# Reshaping a minibinder for a DUF4304 protein

Target, a DUF4304 domain-containing protein from Agathobacter rectalis: MIMKFLLKYGYEFGMNSSPQGEMGFTKIYYHNGSEVLWVTINPNTYKAHFYNEYDCGGLLNKWTVYIPKSIRYDEDAFISWLKEQIYGE

Starting binder, a 66-residue minibinder: MRALIRFLATPRGARTLNRTATRLLRRAADRGDDELVMAIFSVAWSLQEAGPREARRLARRSGRSQ

Predicted complex (target, then binder):
């Protein structure tokens, strides 16, 4: 189950982990010292919510991706997919 | 029960639940106890929804001042 993968890789359970009140497992990624990416993954819906904002506040972008069925039970595949979503390729 | 739910409707209460649930979930996952992971997740999820739902009910009952 992806919840165990998320817990192993530093995700935390949280309500309102994004400004839009998404529930799930969240981790914050820091980019270039000026931007913050919030990644919230809902293990019930298999949606990954991305919220990119300035470090001082203010929304840059947000989007949602559906987690492919093929990677949900394979830790290496899931984490590789997730890194690709966060950092590009 | 209502006092707990009202506390969980606050930002501080929600953060406390999140941190506690995360610790318990990690401990269960480290033990390989998948049933316990699912049980903790189910309870924490329900508590997270109960607070905001109660806050909305109370706001409706109090009437709108605006």
């Amino acid at each position: 189950m992806i919840m165990k993968f998320l817990l192993k890789y530093g995700y935390e359970f949280g309500m309102n982990s994004s400004p839009q009140g998404e529930m799930g497992f969240t981790k914050i990624y820091y980019h270039n010292g000026s931007e913050v990416l919030w990644v919230t993954i809902n293990p019930n819906t298999y949606k990954a919510h991305f919220y990119n904002e300035y470090d001082c506040g203010g929304l840059l972008n947000k989007w949602t991706v559906y987690i492919p069925k093929s990677i949900r039970y394979d830790e290496d595949a899931f984490i590789s997919w997730l890194k690709e979503q966060i950092y590009g390729e | 029960m209502r006092a707990l739910i009202r506390f969980l409707a606050t930002p501080r209460g929600a953060r406390t639940l999140n941190r506690t649930a995360t610790r318990l979930l990690r401990r269960a996952a480290d033990r390989g106890d998948d049933e316990l992971v699912m049980a903790i997740f189910s309870v924490a999820w329900s508590l997270q929804e109960a607070g905001p739902r109660e806050a909305r009910r109370l706001a409706r009952r109090s009437g709108r001042s605006q």

The target's site includes M3, K4 and L7 in helical structure, E12, F13, G14, M23, G24, F25 and N42 in strands, and M1, Y11, M15, P43 and N44 in loops. The binder meets it with helices 2 and 3.

Every structure and binding outcome here is computed, not measured. Each step makes substitutions in the binder and compares the result with the parent, the best design so far.

## Step 1: A44V and W45T

In helix 3, A44 rests on target F13 and W45 on target M23. What's the verdict on A44V with W45T?

Prediction: Unfavourable, with weaker binding.

The model finds no reliable placement for this binder. Valine may crowd target F13, threonine gives up a broad ring, and both β-branched residues suit helices poorly. The parent stays.

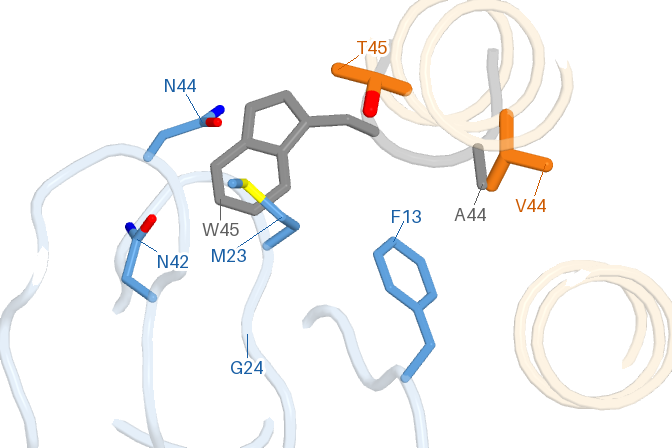
W45T and A44V near target F13, M23 and G24, with old side chains gray, new ones orange and target residues blue. Here and below, any dashes link polar atoms that lie close in one sampled model; the description keeps to bonds found in a majority of the models.

## Step 2: A29Y, Q48E and E49D

A29, in helix 2, grazes target K4 and L7. In helix 3, Q48 contacts target F13, M15 and M23, and E49 meets target M23. Do these substitutions tighten or loosen the modelled complex?

Prediction: They loosen it.

The docking becomes uncertain. A new charge beside nonpolar side chains could be costly, as could tyrosine's bulk.

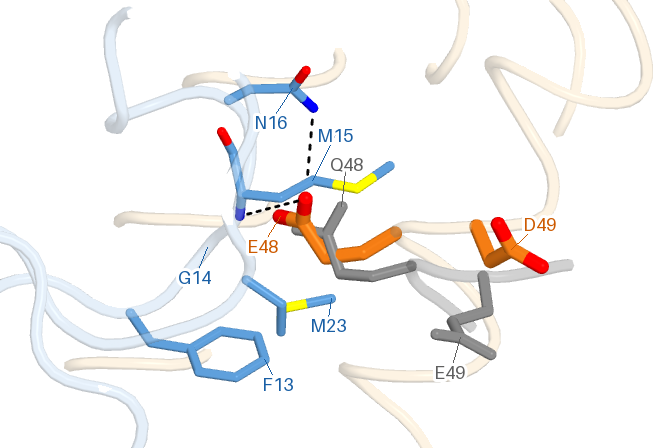
Q48E and E49D with target F13, M15 and M23.

## Step 3: L8W, A44W and E49F

L8, in helix 1, has no lasting target contact, while A44 touches target F13 and E49 target M23. In which direction do three aromatic replacements push binding?

Prediction: Downward.

No dependable complex emerges. Rings often suit nonpolar surfaces, but tryptophan may not fit where alanine sat.

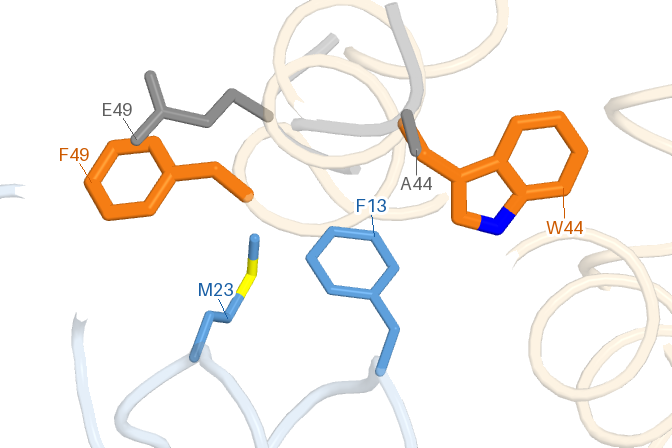
A44W and E49F with target F13 and M23.

## Step 4: F41Y and W45Y

F41, in helix 3, nestles among target M3, F13, F25, P43 and N44, and W45 lies on target M23. With tyrosine at both, is the binder better, worse or equivalent?

Prediction: About equivalent.

Both rings keep those contacts. Y41 adds a hydrogen bond to target N44, while E49 loses target M23. The changes may offset each other, and the parent stays.

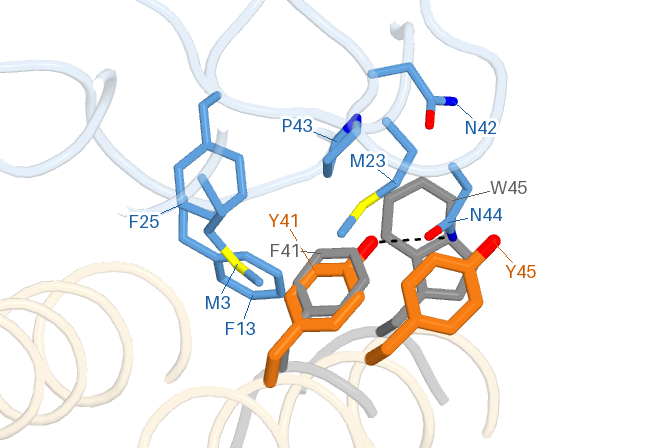
F41Y and W45Y with target F13, M23, F25 and N44.

## Step 5: A14Q and P52N

A14, in helix 2, makes no steady target contact, and P52, in helix 3, leans on target M15. Do A14Q and P52N make the binder stickier?

Prediction: Yes, stickier.

Q14 brushes target M15, and N52 keeps that contact. Removing proline may relax the helix, though either substitution could be responsible. Both carry forward into the new parent.

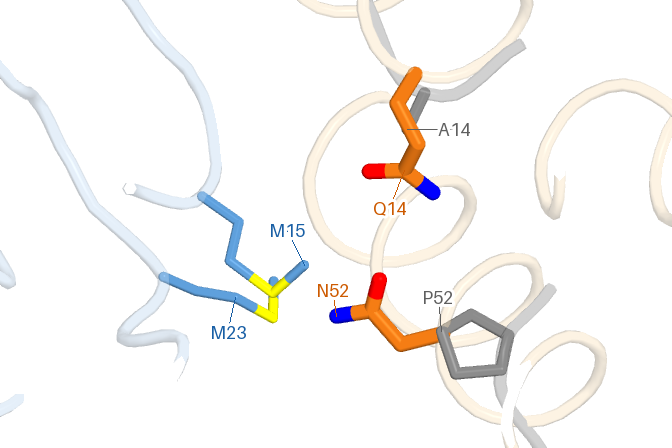
P52N and A14Q with target M15 and M23.

## Step 6: R26H, W45F and Q48S

R26, in helix 2, lies against target L7 and hydrogen-bonds to the backbone of target L7 and Y11. W45 now covers target F13, M23 and G24, and Q48 meets target F13 and M23. After these substitutions, is the binder worse than its parent?

Prediction: Yes, it binds worse.

H26 touches target L7 without the hydrogen bonds, and F45 and S48 keep only target M23. F41, E49 and N52 also lose contacts. The shorter side chains probably lack reach.

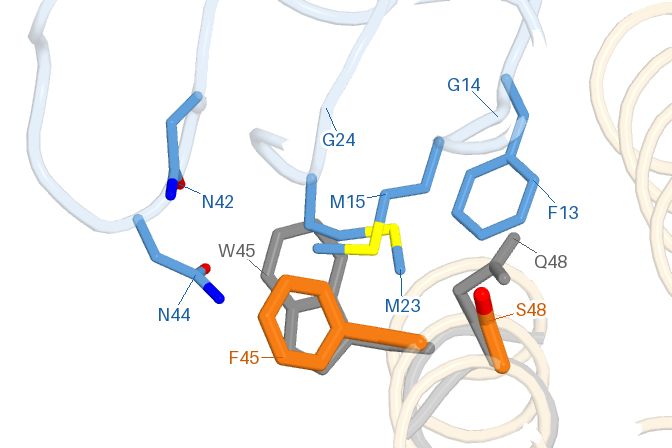
W45F and Q48S with target F13, M23 and G24.

## Step 7: F41Y and N52H

F41 sits in the patch around target M3, F13 and F25, and N52 touches target M15. What's the verdict on F41Y with N52H?

Prediction: Unfavourable; binding weakens.

Both keep their contacts, and Y41 again hydrogen-bonds to target N44, so the contacts don't explain the decline. Step 4 tolerated Y41, which casts tentative suspicion on H52.

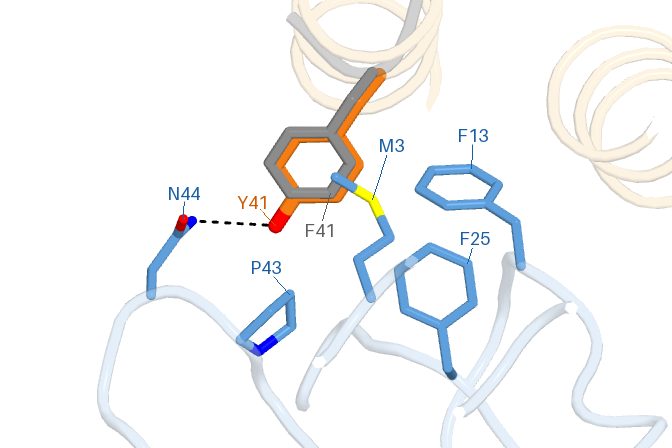
F41Y with target M3, F13, F25, P43 and N44.

## Step 8: A29S, D34R and Q48E

A29 skims target K4 and L7, D34 in helix 3 forms a salt bridge with target K4, and Q48 meets target F13 and M23. Does this trio tighten or loosen the modelled complex?

Prediction: It loosens the complex.

S29 changes little. R34 touches target M1 but loses the salt bridge, and R26 loses its packing with target L7 and its bond to target Y11. E48 trades target F13 for G14 and a hydrogen bond to the target M15 backbone. Placing positive charge near a lysine plausibly contributes to the decline.

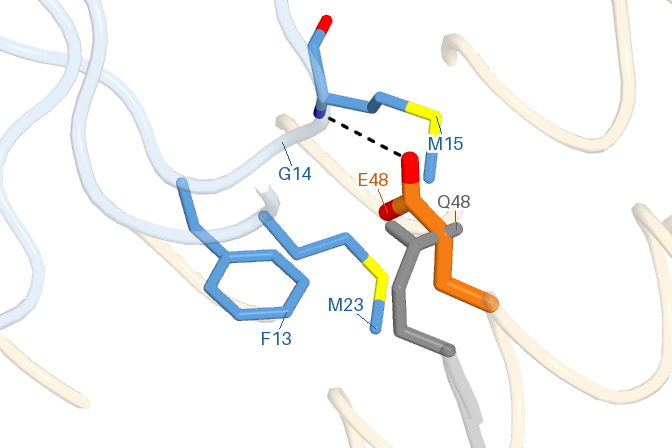
Q48E with target F13, G14, M15 and M23.

## Step 9: F41Y and A44L

F41 and A44, a helical turn apart, both touch target F13. Which way do F41Y and A44L push binding?

Prediction: Sharply downward.

Y41 keeps its neighbours and bonds to target N44, and L44 still meets target F13. No lost contact accounts for this, but every variant enlarging A44 has fared worse, suggesting a tight space.

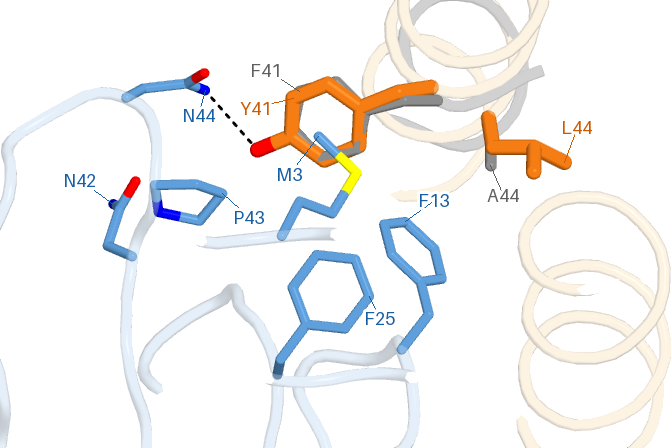
F41Y and A44L with target F13, F25 and N44.

## Step 10: A3R and F41H

A3, in helix 1, has no steady target contact, while F41 spans target M3, F13, F25, P43 and N44. Do A3R and F41H give a better, worse or equivalent binder?

Prediction: Roughly equivalent.

R3 finds no lasting partner. H41 lets go of target P43 and N44 but holds M3, F13 and F25, so a flat ring against these may be what matters most. The parent stays.

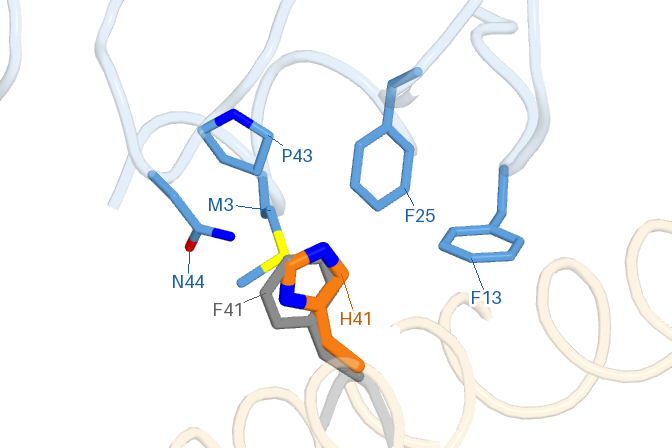
F41H with target M3, F13, F25, P43 and N44.

## Step 11: R26D and D34E

R26 bonds to the backbone of target L7 and Y11, and D34 pairs with target K4. Is the binder stickier with R26D and D34E?

Prediction: No, far less sticky.

The model cannot settle on a bound arrangement. D34E preserves charge, so R26D is the likelier cause: aspartate is short and cannot donate hydrogen bonds to backbone carbonyls.

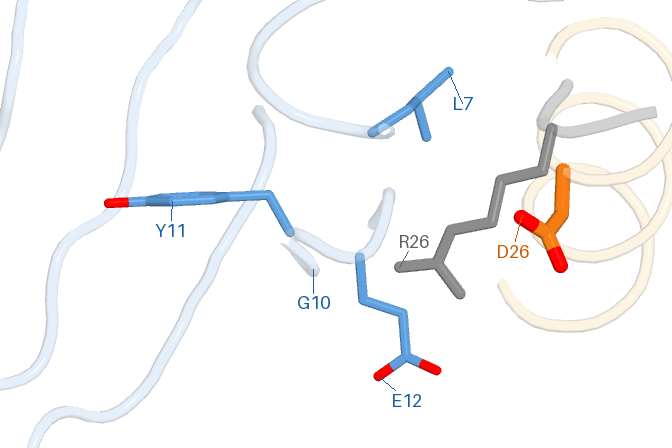
R26D with target L7, G10, Y11 and E12.

## Step 12: V37A and W45Y

V37, in helix 3, lightly contacts target M3, and W45 covers target F13, M23 and G24. Do V37A and W45Y leave the binder worse than its parent?

Prediction: Yes, it binds worse.

A37 sits against target M3, but Y45 keeps only target M23, and R26 loses its bond to target Y11. Tryptophan's breadth may matter more here than in step 4, where it contacted only target M23.

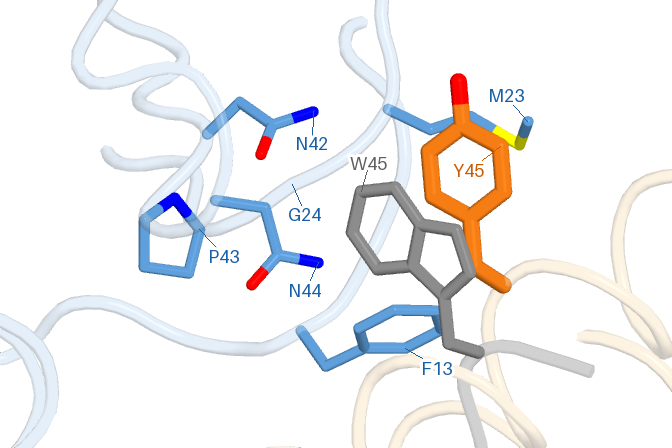
W45Y with target F13, M23 and G24.

## Step 13: F41V and N52H

F41 reaches from target M3 across F13 and F25 to P43 and N44, and N52 touches target M15. What's the verdict on F41V with N52H?

Prediction: Unfavourable, with weaker binding.

V41 retains only target M3, and H52 has no stable contact. Valine is nonpolar but probably too short to replace a ring, though H52 may share the blame.

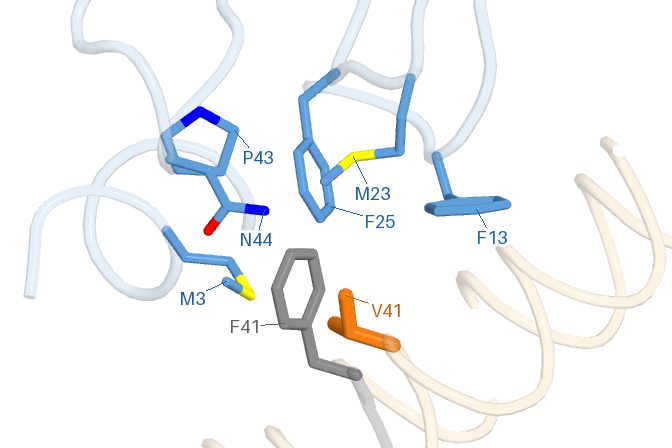
F41V with target M3, F13, F25 and P43.

## Step 14: S42R and Q48A

S42, in helix 3, has no regular target contact, and Q48 meets target F13 and M23. Do S42R and Q48A tighten or loosen the modelled complex?

Prediction: They tighten it.

R42 makes no steady contact, while A48 touches target F13, M15 and M23. Q14 settles against target M15 and L17 against target F13 and M15, although N52 leaves target M15. A small, nonpolar, helix-friendly residue may let the surfaces close, an advantage serine and glutamate would not fully share. Its effect isn't isolated, and both substitutions join the parent.

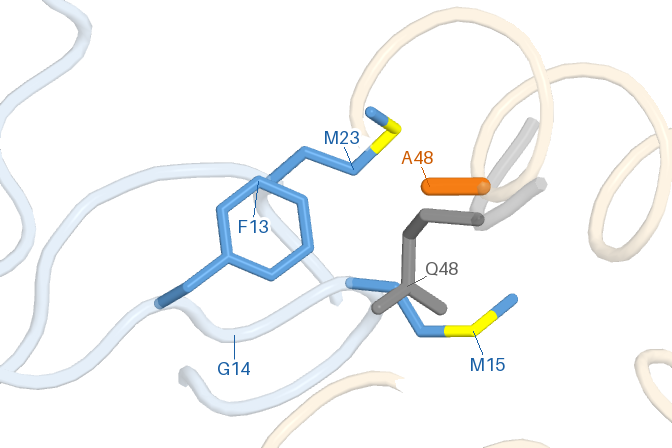
Q48A with target F13, G14, M15 and M23.

## Step 15: A21R, R26M and A29P

Along helix 2, A21 rests on target F13, R26 contacts target L7 and bonds to the target Y11 backbone, and A29 grazes target K4 and L7. In which direction do these substitutions push binding?

Prediction: Steeply downward.

No trustworthy placement remains. Arginine may crowd target F13, methionine cannot replace R26's hydrogen bond, and proline can break the helix.

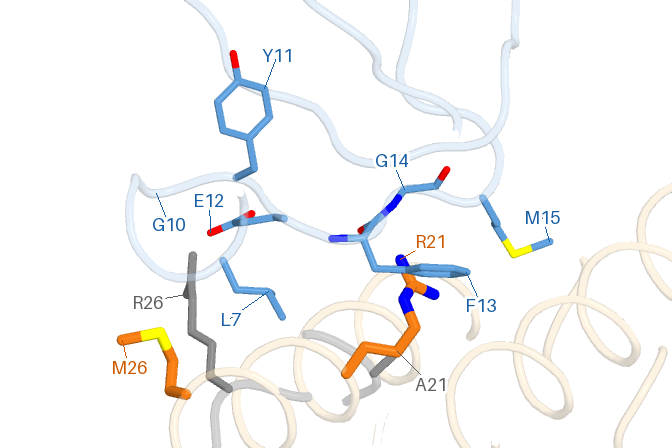
R26M and A21R, laid onto the earlier design's pose, with target L7, Y11 and F13.

## Step 16: L17M, R61A and S65P

L17, in helix 2, lies against target F13 and M15. R61 in helix 3 and S65 in the tail have no steady target contacts. Do these substitutions give a better, worse or equivalent binder?

Prediction: A better binder.

M17 keeps both neighbours, L25 gains contact with target F13, and A61 and P65 stay uninvolved. Flexible methionine may fit more snugly, but the other two could act through the fold. All three carry forward.

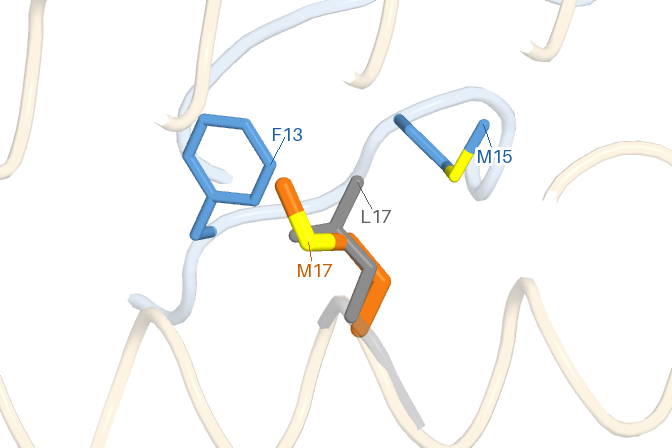
L17M with target F13 and M15.

## Step 17: L8P and F41T

L8 now just reaches target M15, and F41 contacts target M3, F25, P43 and N44. Do L8P and F41T make the binder stickier?

Prediction: No, much less sticky.

P8 sits against target M15, but T41 keeps only target M3. L25 loses target F13, and N52 loses a hydrogen bond to the target M15 backbone. The missing ring and a proline in helix 1 are both plausible causes.

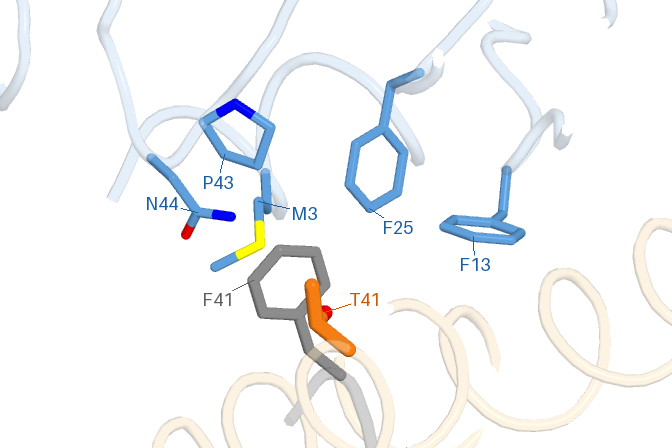
F41T with target M3, F25, P43 and N44.

## The resulting design

The best design comes from step 16 and carries A14Q, L17M, S42R, Q48A, P52N, R61A and S65P. It is predicted to bind far better than the start, with a confidently modelled interface.

Final binder: MRALIRFLATPRGQRTMNRTATRLLRRAADRGDDELVMAIFRVAWSLAEAGNREARRLARASGRPQ

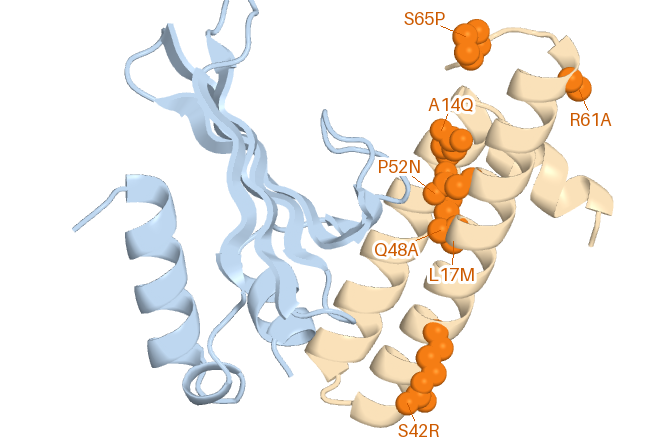
The whole final complex, with the target pale blue, the binder pale orange and side chains that differ from the start as orange spheres.

## What this target wants

The predictions favour close, nonpolar packing around target F13, M15 and M23. Binder M17 and L25 supply flexible bulk, alanines at 21, 44 and 48 fit closely, and W45 gives broad cover. Position 41 appears to need a ring against target M3 and F25: phenylalanine serves, and histidine was tolerated, while tyrosine gave mixed results.

Polar contacts border this core. Binder N18 and N52 hydrogen-bond to the backbone of target M15, T22 to that of target F13, and R26 to that of target Y11, while D34 pairs with target K4. Binder N18 and T22 were never varied.

Since substitutions always came in groups, lessons about single positions are inferences. The predictions argue against bulk at binder positions 21 and 44, small branched residues at 41, smaller side chains at 45, replacing R26, positive charge at 34, negative charge at 48, histidine at 52 and new prolines within helices.